# A minibinder for a Flammeovirgaceae arsenate reductase

Our target is an arsenate reductase from Flammeovirgaceae, or possibly one domain of it.

Target sequence: MKNEILFVYNSNKHEDKKALGYVKTMQHHKVKEFDVQKDIFTELQLLEIAQKLGASPEILMDKTSDIFKQNFKGKDLSTSDIPTVLRENTDLISTPILIYHDRAKILASGYELIKDDMDEKHIKVKDSVSDGEK

Starting minibinder, 85 residues: MSEILKKLQSIGEELIEAVANGNADLAEEIEELSESISDDHKDDDAVVVFAGNIQLKARVGLEYFTADELREKIEAALKVALELE

Folding the sequences together gives this model.
């Protein structure tokens, strides 16, 4: 669909569920939900998300997570291993991710959603999600 | 509608008044209360959605919302929460 947002989140993360609640109140777009705890990304899908973020797959590893710090910090992972590791360790995936057409953004907080929504309403129509990483 | 959602609806009305009056102290109290309610009901998706919406809006509300915009957004959040009940 042309106005569809894909919202990738982790239902075990309370802050992701709060952000999902806000996204579902946005009336400008249809929201498709992807809960990483209930659905499984293919390795190709994870690579496509990284491409939309404009980065290598390492951007999808949440380096602030306990699982990263306990199990992966200081280890040599090849870029080709990262999609497999993410599929095997869903709490490691950097969520939430907002995906719109050919762009994606990892949200640091729900405040980014509110700021973008209000800016679009008051100033200009934006193309979609801000992708300030690229 | 559950008693917790009714309580949150009243809290949402208080936030609208806080924004209308520029009452930053009340908005901060509402943010903390909404966060506590959502944290205490993590398994209740309707409560998490509505309380989380109020919490997020309370944190930035004076900066980013008029009272009329906030009323519209809070009403939309309640509608989403009721669909999850």
């Amino acid at each position: 669909m042309k106005n569809e947002i894909l919202f990738v989140y982790n239902s075990n993360k309370h802050e992701d569920k709060k952000a999902l609640g806000y996204v579902k109140t946005m009336q400008h777009h249809k929201v498709k939900e992807f809960d990483v705890q209930k659905d499984i990304f293919t390795e190709l899908q994870l690579l496509e998300i990284a491409q939309k973020l404009g980065a290598s797959p390492e951007i999808l590893m949440d380096k602030t997570s306990d699982i990263f710090k306990q199990n992966f910090k200081g280890k040599d992972l090849s870029t080709s291993d990262i999609p497999t590791v993410l599929r095997e360790n869903t709490d490691l995936i950097s969520t939430p991710i907002l995906i719109y057409h050919d762009r994606a953004k990892i949200l640091a907080s729900g405040y980014e959603l509110i700021k973008d929504d209000m800016d679009e309403k008051h100033i200009k129509v934006k193309d979609s999600v801000s992708d300030g990483e690229k | 509608m559950s008693e917790i959602l009714k309580k949150l609806q009243s809290i949402g009305e208080e936030l609208i008044e806080a924004v209308a009056n520029g009452n930053a102290d009340l908005a901060e109290e509402i943010e903390e209360l909404s966060e506590s309610i959502s944290d205490d009901h993590k398994d209740d998706d309707a409560v998490v959605v509505f309380a989380g919406n109020i919490q997020l809006k309370a944190r930035v509300g004076l900066e980013y919302f008029t009272a009329d915009e906030l009323r519209e957004k809070i009403e939309a959040a309640l509608k989403v929460a009721l669909e999850l009940e």

The site is mostly helical and draws on two stretches of the target, H14 to M26 and G110 to H122. The binder faces it with helices 2, 3 and 4 and adjoining loops. All structures and binding effects here are model predictions, and experiments might show otherwise.

Each mutant is built on the best design so far, the incumbent, and compared with it. Substitutions are always in the binder.

## Helix 3 and its neighbours

We begin with Q to H at position 55, and the mutant underperforms in silico. Q55, on helix 3, hydrogen-bonds to the target's K18. With histidine, the model cannot place the binder reliably, so we have no new contacts to inspect. Perhaps the ring meets the lysine less easily than a flexible amide.

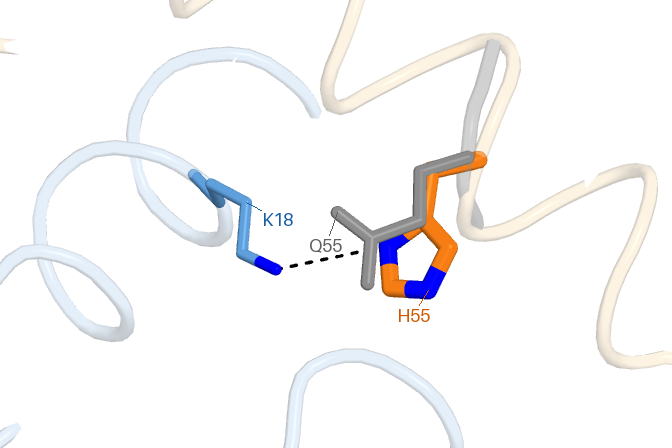
Q to H at position 55 beside target K18, with the old side chain gray, the new one orange and target residues blue. Dashes in these pictures mark polar contacts in a single prediction; the discussion ignores those that don't recur across predictions.

Now take K to H at position 42, L to S at 56 and F to I at 65. The predicted effect is strongly negative. Originally, loop residue K42 touches the target's H14 and makes a backbone hydrogen bond with K17, L56 on helix 3 lies against G110, Y111 and I114, and loop residue F65 covers I114 and M118. The mutant's placement is uncertain. Lost nonpolar surface is a plausible cause, but we cannot single out a substitution.

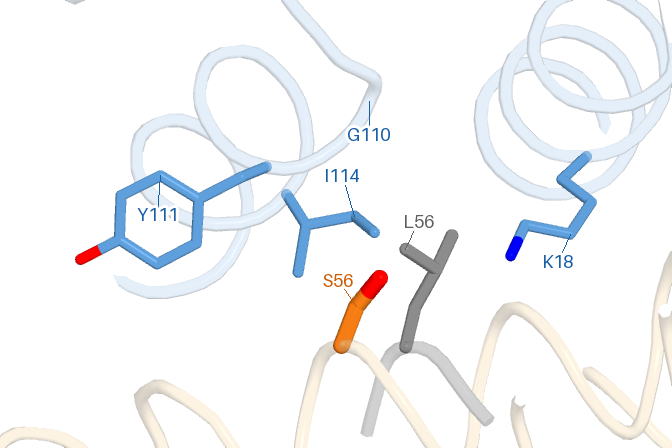
L to S at position 56, with target K18, G110, Y111 and I114.

With L to M at position 56, predicted affinity rises. Methionine keeps leucine's contacts with the target's G110, Y111 and I114 and adds Y22, although the binder's S38 loses its hydrogen bond to H14. A longer, flexible, nonpolar chain seems able to bridge both stretches of the site. This mutant becomes the incumbent.

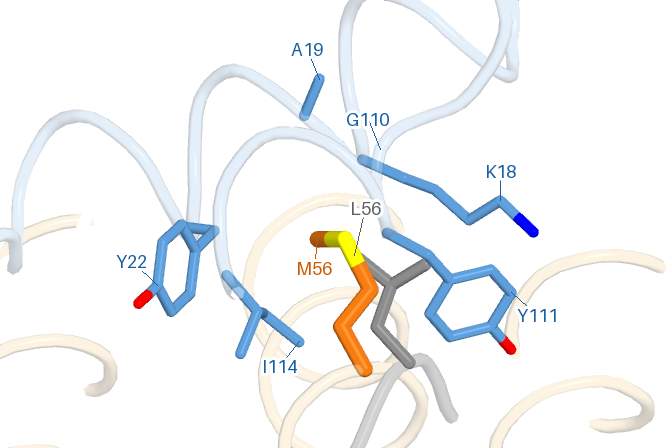
L to M at position 56, with target Y22, G110, Y111 and I114.

R to M at position 59, a turn further along helix 3, underperforms in silico. Arginine rests against the target's Y111, while methionine finds no lasting partner. Arginine's reach and its flat, charged tip may suit an aromatic ring better, and we keep it.

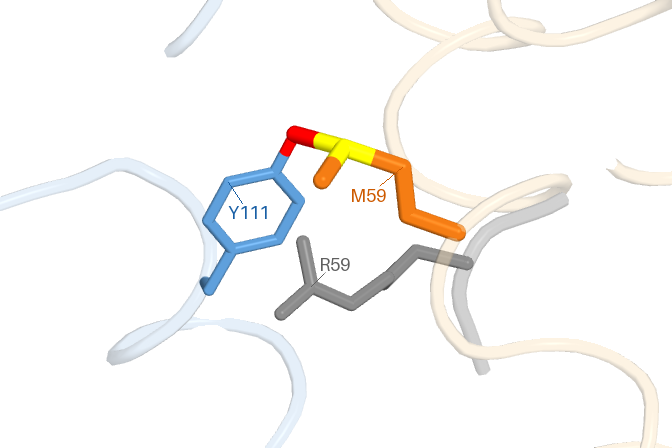
R to M at position 59, with target Y111.

M to V at position 56 is predicted to be severely damaging. Methionine spans the target's Y22, G110, Y111 and I114, but with valine no dependable binding arrangement emerges. Being nonpolar is apparently not enough. Valine is probably too short, and branching next to the backbone also makes it a poorer helix former.

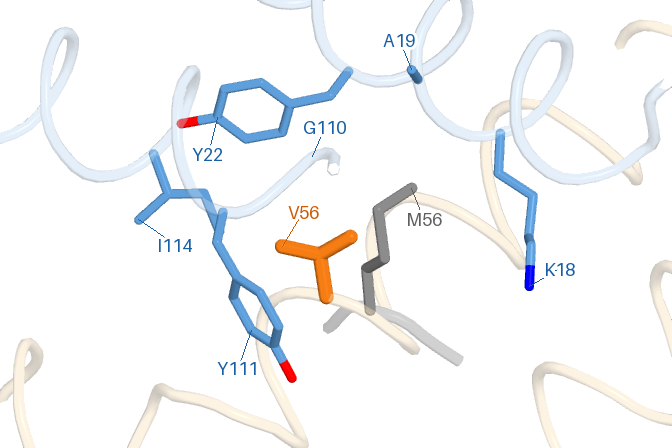
M to V at position 56, with target Y22, G110, Y111 and I114.

Next door, with K to L at position 57, predicted affinity rises sharply. Lysine hydrogen-bonds to the target's T25, whereas leucine only grazes Y22 and I114. Elsewhere, the binder's M56 gains contact with K18, K73 meets Y22 and S38 regains its bond to H14, while N53 loses one to the backbone of G21. Leucine's own contacts hardly explain so large a gain; removing a charge beside a nonpolar patch may help its neighbours settle. This is our new incumbent.

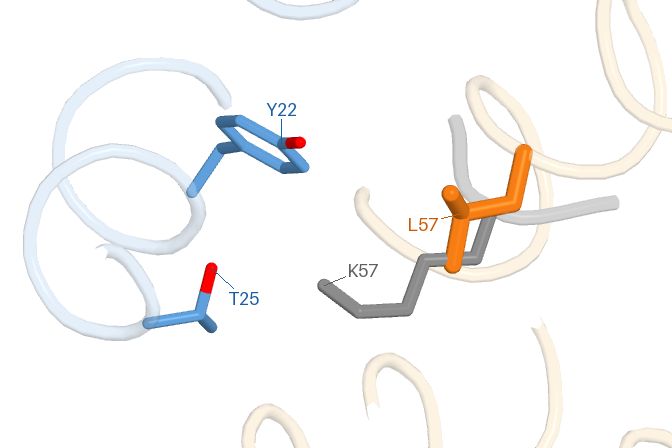
K to L at position 57, with target Y22 and T25.

## Helix 4 and the middle of the site

E to L at position 69, on helix 4, is predicted to be tolerated. Glutamate touches the target's M118 and hydrogen-bonds to H122, and leucine keeps only the M118 contact. The hydrogen bond looks dispensable, but with nothing gained, E69 stays.

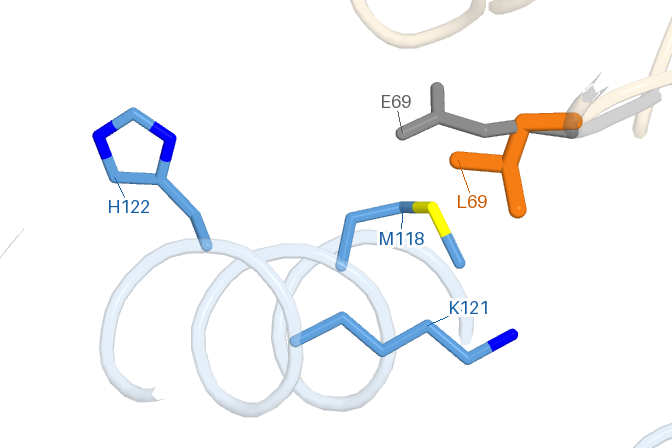
E to L at position 69, with target M118, K121 and H122.

For N to D at position 53, on helix 3, the predicted effect is negative. Both residues lie against the target's Y22, and aspartate even adds a hydrogen bond to its backbone. That bond may not repay the cost of partly shielding a charge from water.

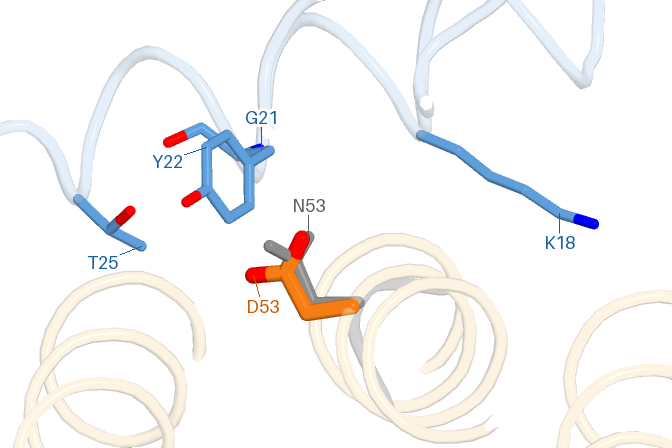
N to D at position 53, with target K18, G21, Y22 and T25.

The next mutant combines Q to P at position 55, F to Y at 65 and A to G at 77, and predicted affinity falls steeply. Proline gives up the hydrogen bond to the target's K18. Tyrosine keeps M118 and bonds to Y22 but loses I114, while position 77, on helix 4, brushes T25 either way. Proline and glycine both tend to destabilize helices, which could explain the result, though neither is tested alone.

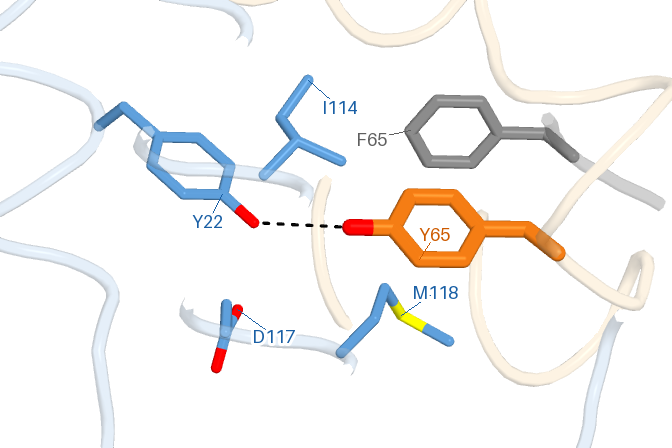
F to Y at position 65, with target Y22, I114, D117 and M118.

M to E at position 56 underperforms badly in silico. Glutamate still touches the target's G110 and I114 and hydrogen-bonds to the backbone of Y111, but loses methionine's contact with K18. It has much of methionine's length, so the likely problem is a charge in largely nonpolar surroundings.

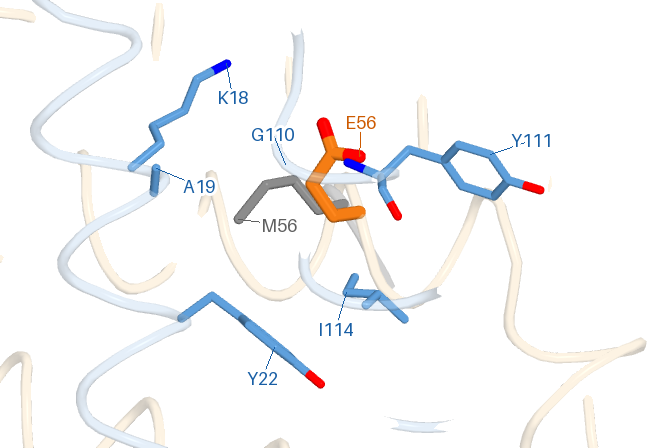
M to E at position 56, with target K18, G110, Y111 and I114.

## The edges of the interface

With S to E at position 38, D to E at 39 and L to K at 84, predicted affinity holds level. On helix 2, E38 keeps serine's hydrogen bond to the target's H14 and adds a salt bridge with K18, but sits near the like-charged E15. E39 loses aspartate's bond to H14. On helix 4, K84 brings a positive charge close to the target's K24, where leucine had no regular contact. Gains and losses may cancel, and the incumbent stands.

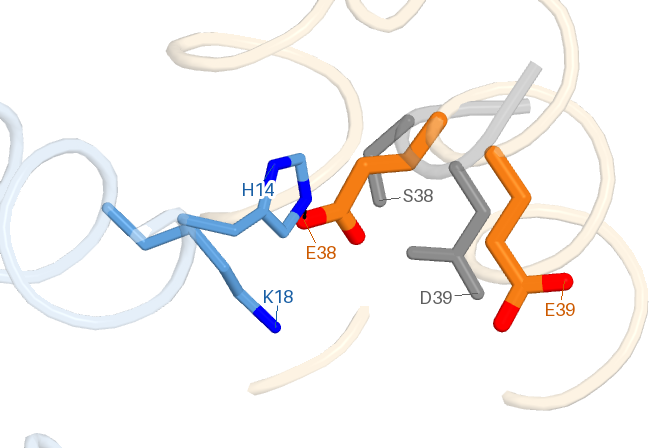
S to E at position 38 and D to E at 39, with target H14 and K18.

N to Q at position 23, V to T at 48 and A to I at 76 are together predicted to be tolerated. Loop position 23 stays clear of the target. On helix 3, threonine keeps valine's contacts with H14 and K17 and adds K18, while on helix 4, isoleucine extends alanine's T25 contact to Q27. The binder's D39 and M56 lose their contacts with H14 and K18, respectively. We carry none of this forward.

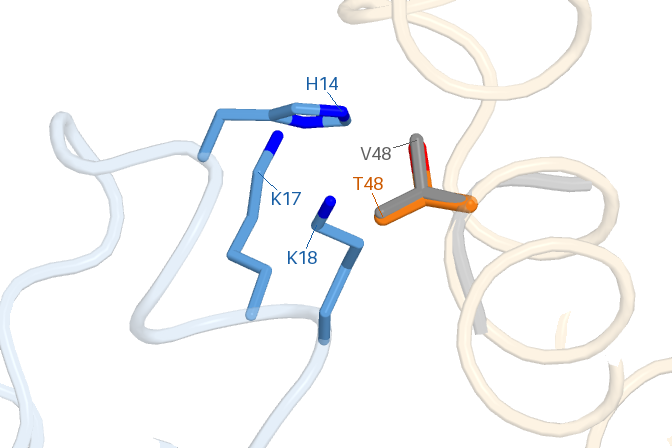
V to T at position 48, with target H14, K17 and K18.

E to M at position 72, on helix 4, has a neutral predicted effect. Glutamate's salt bridge with the target's K121 disappears, and methionine puts nothing in its place. Such pairs often contribute little when exposed to water, which may be the case here. E72 remains.

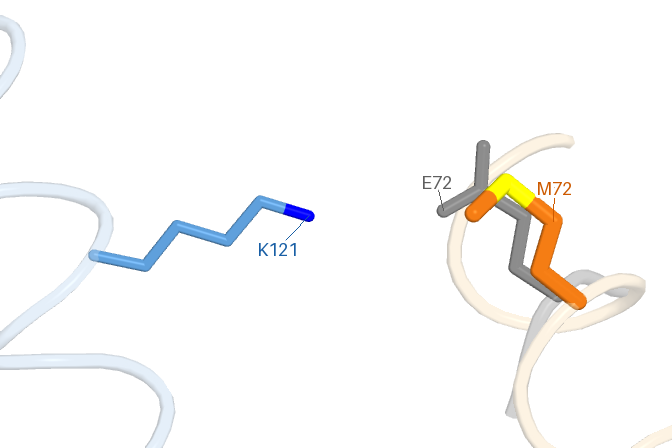
E to M at position 72, with target K121.

## Around the target's I114 and M118

Combining S to N at position 38, L to I at 57 and F to M at 65 is predicted to be damaging. Asparagine preserves the hydrogen bond to the target's H14. Isoleucine still skims I114 but loses Y22, and methionine holds M118 but loses I114. The binder's D39 and K42 also lose their hydrogen bonds to H14 and K17. Several small losses may be adding up.

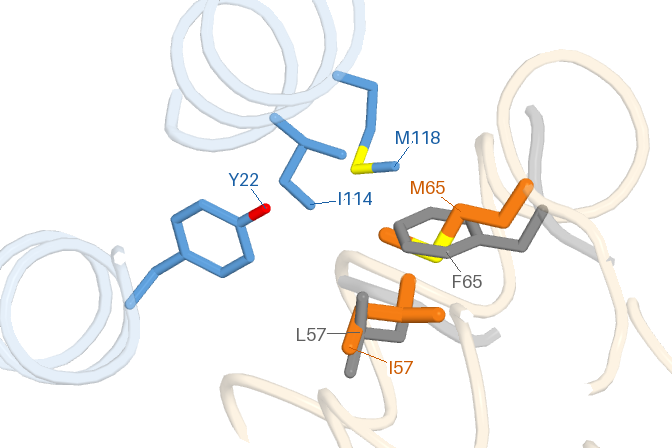
F to M at position 65 and L to I at 57, with target Y22, I114 and M118.

F to A at position 65, on its own, leaves predicted affinity about the same. Alanine retains the target's M118 and lets go of I114, while the binder's L57 closes in on I114 and K73 meets M118. Neighbours seem to compensate for the missing ring, so reduced contact here is an unlikely explanation by itself for the previous result. We keep F65.

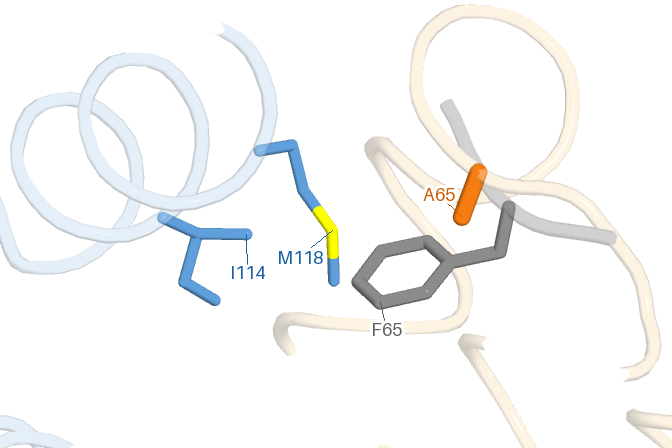
F to A at position 65, with target I114 and M118.

## The target's H14 to K24 stretch and the rim

A mutant with K to R at position 42, V to T at 49 and L to I at 84 outperforms the incumbent in silico. Arginine repeats lysine's contacts with the target's H14 and K17, threonine sits against G21 on helix 3 as valine does, and isoleucine comes just within reach of K24. The binder's V48 gains contact with K18 as M56 loses it, and N53 recovers its hydrogen bond to the backbone of G21. These modest shifts do not reveal which substitution helps. All three pass into the new incumbent.

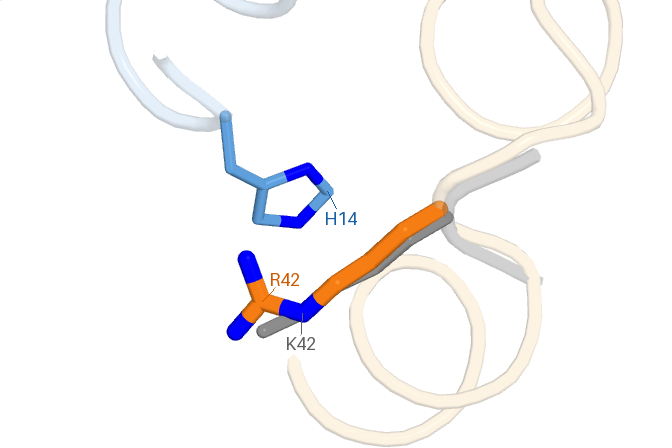
K to R at position 42, with target H14.

For Q to E at position 55, Y to R at 64 and A to I at 76, the predicted effect is neutral. Glutamate turns the hydrogen bond with the target's K18 into a salt bridge. On helix 3, tyrosine's contacts with K115 and M118 give way to arginine's light touches on these, I114 and D117. Isoleucine again reaches Q27 as well as T25, while the binder's E72 loses its bridge to K121. The incumbent is unchanged.

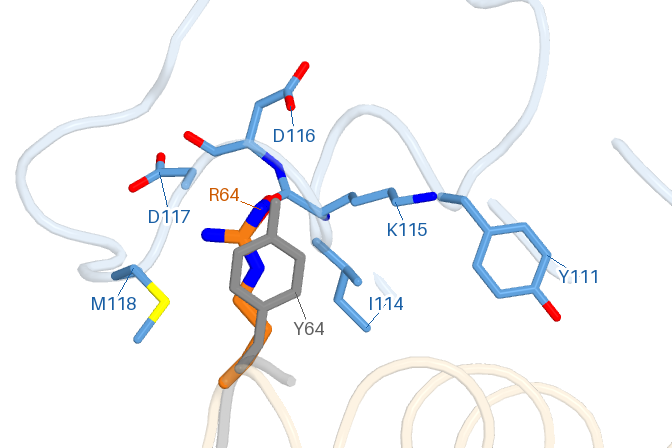
Y to R at position 64, with target I114, K115, D117 and M118.

Q to E at position 55 alone is also predicted to be tolerated. A salt bridge again replaces the hydrogen bond to the target's K18, without an evident gain. Since glutamine and glutamate both serve and histidine does not, a flexible chain with an oxygen at its tip seems to matter more than charge. Q55 stays.

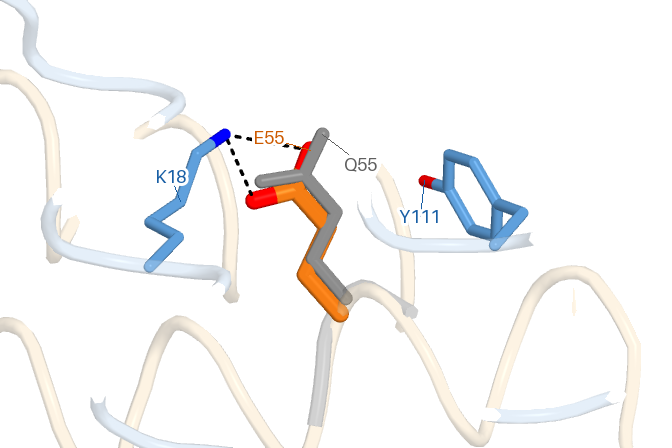
Q to E at position 55, with target K18 and Y111.

## What this target wants

The best design carries L to M at position 56, K to L at 57, K to R at 42, V to T at 49 and L to I at 84. It far outperforms the start in silico, and its interface is predicted with confidence.

Final sequence: MSEILKKLQSIGEELIEAVANGNADLAEEIEELSESISDDHRDDDAVVTFAGNIQMLARVGLEYFTADELREKIEAALKVALEIE

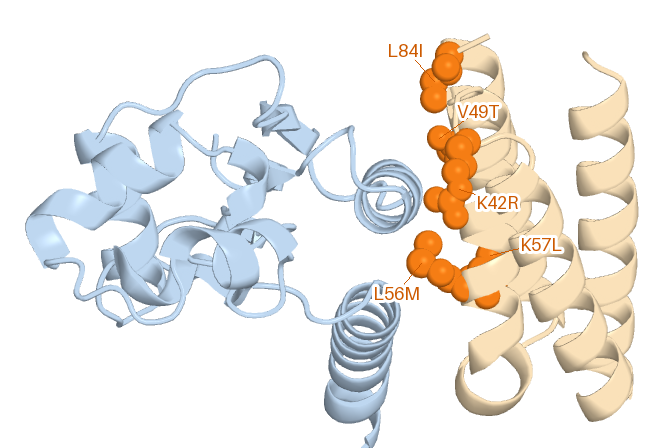
The final complex, with the target pale blue, the binder pale orange and side chains that differ from the start as orange spheres.

The predictions favor an interface centred on the binder's helix 3. Position 56 needs a long, nonpolar side chain, best of those tried methionine, against the target's Y22, G110 and I114. Beside it, leucine is strongly preferred to lysine at 57. Around this centre, the predictions favor neutral asparagine at 53, glutamine or glutamate at 55 facing K18, and arginine over methionine at 59. R42, T49 and I84 are supported only as a set.

Toward the rim, positions 65, 69 and 72 each accept a substitution that removes a contact, and added salt bridges bring no clear predicted benefit. The computed results argue against a short or charged residue at 56, aspartate at 53, histidine at 55 and, less directly, proline or glycine within the binding helices.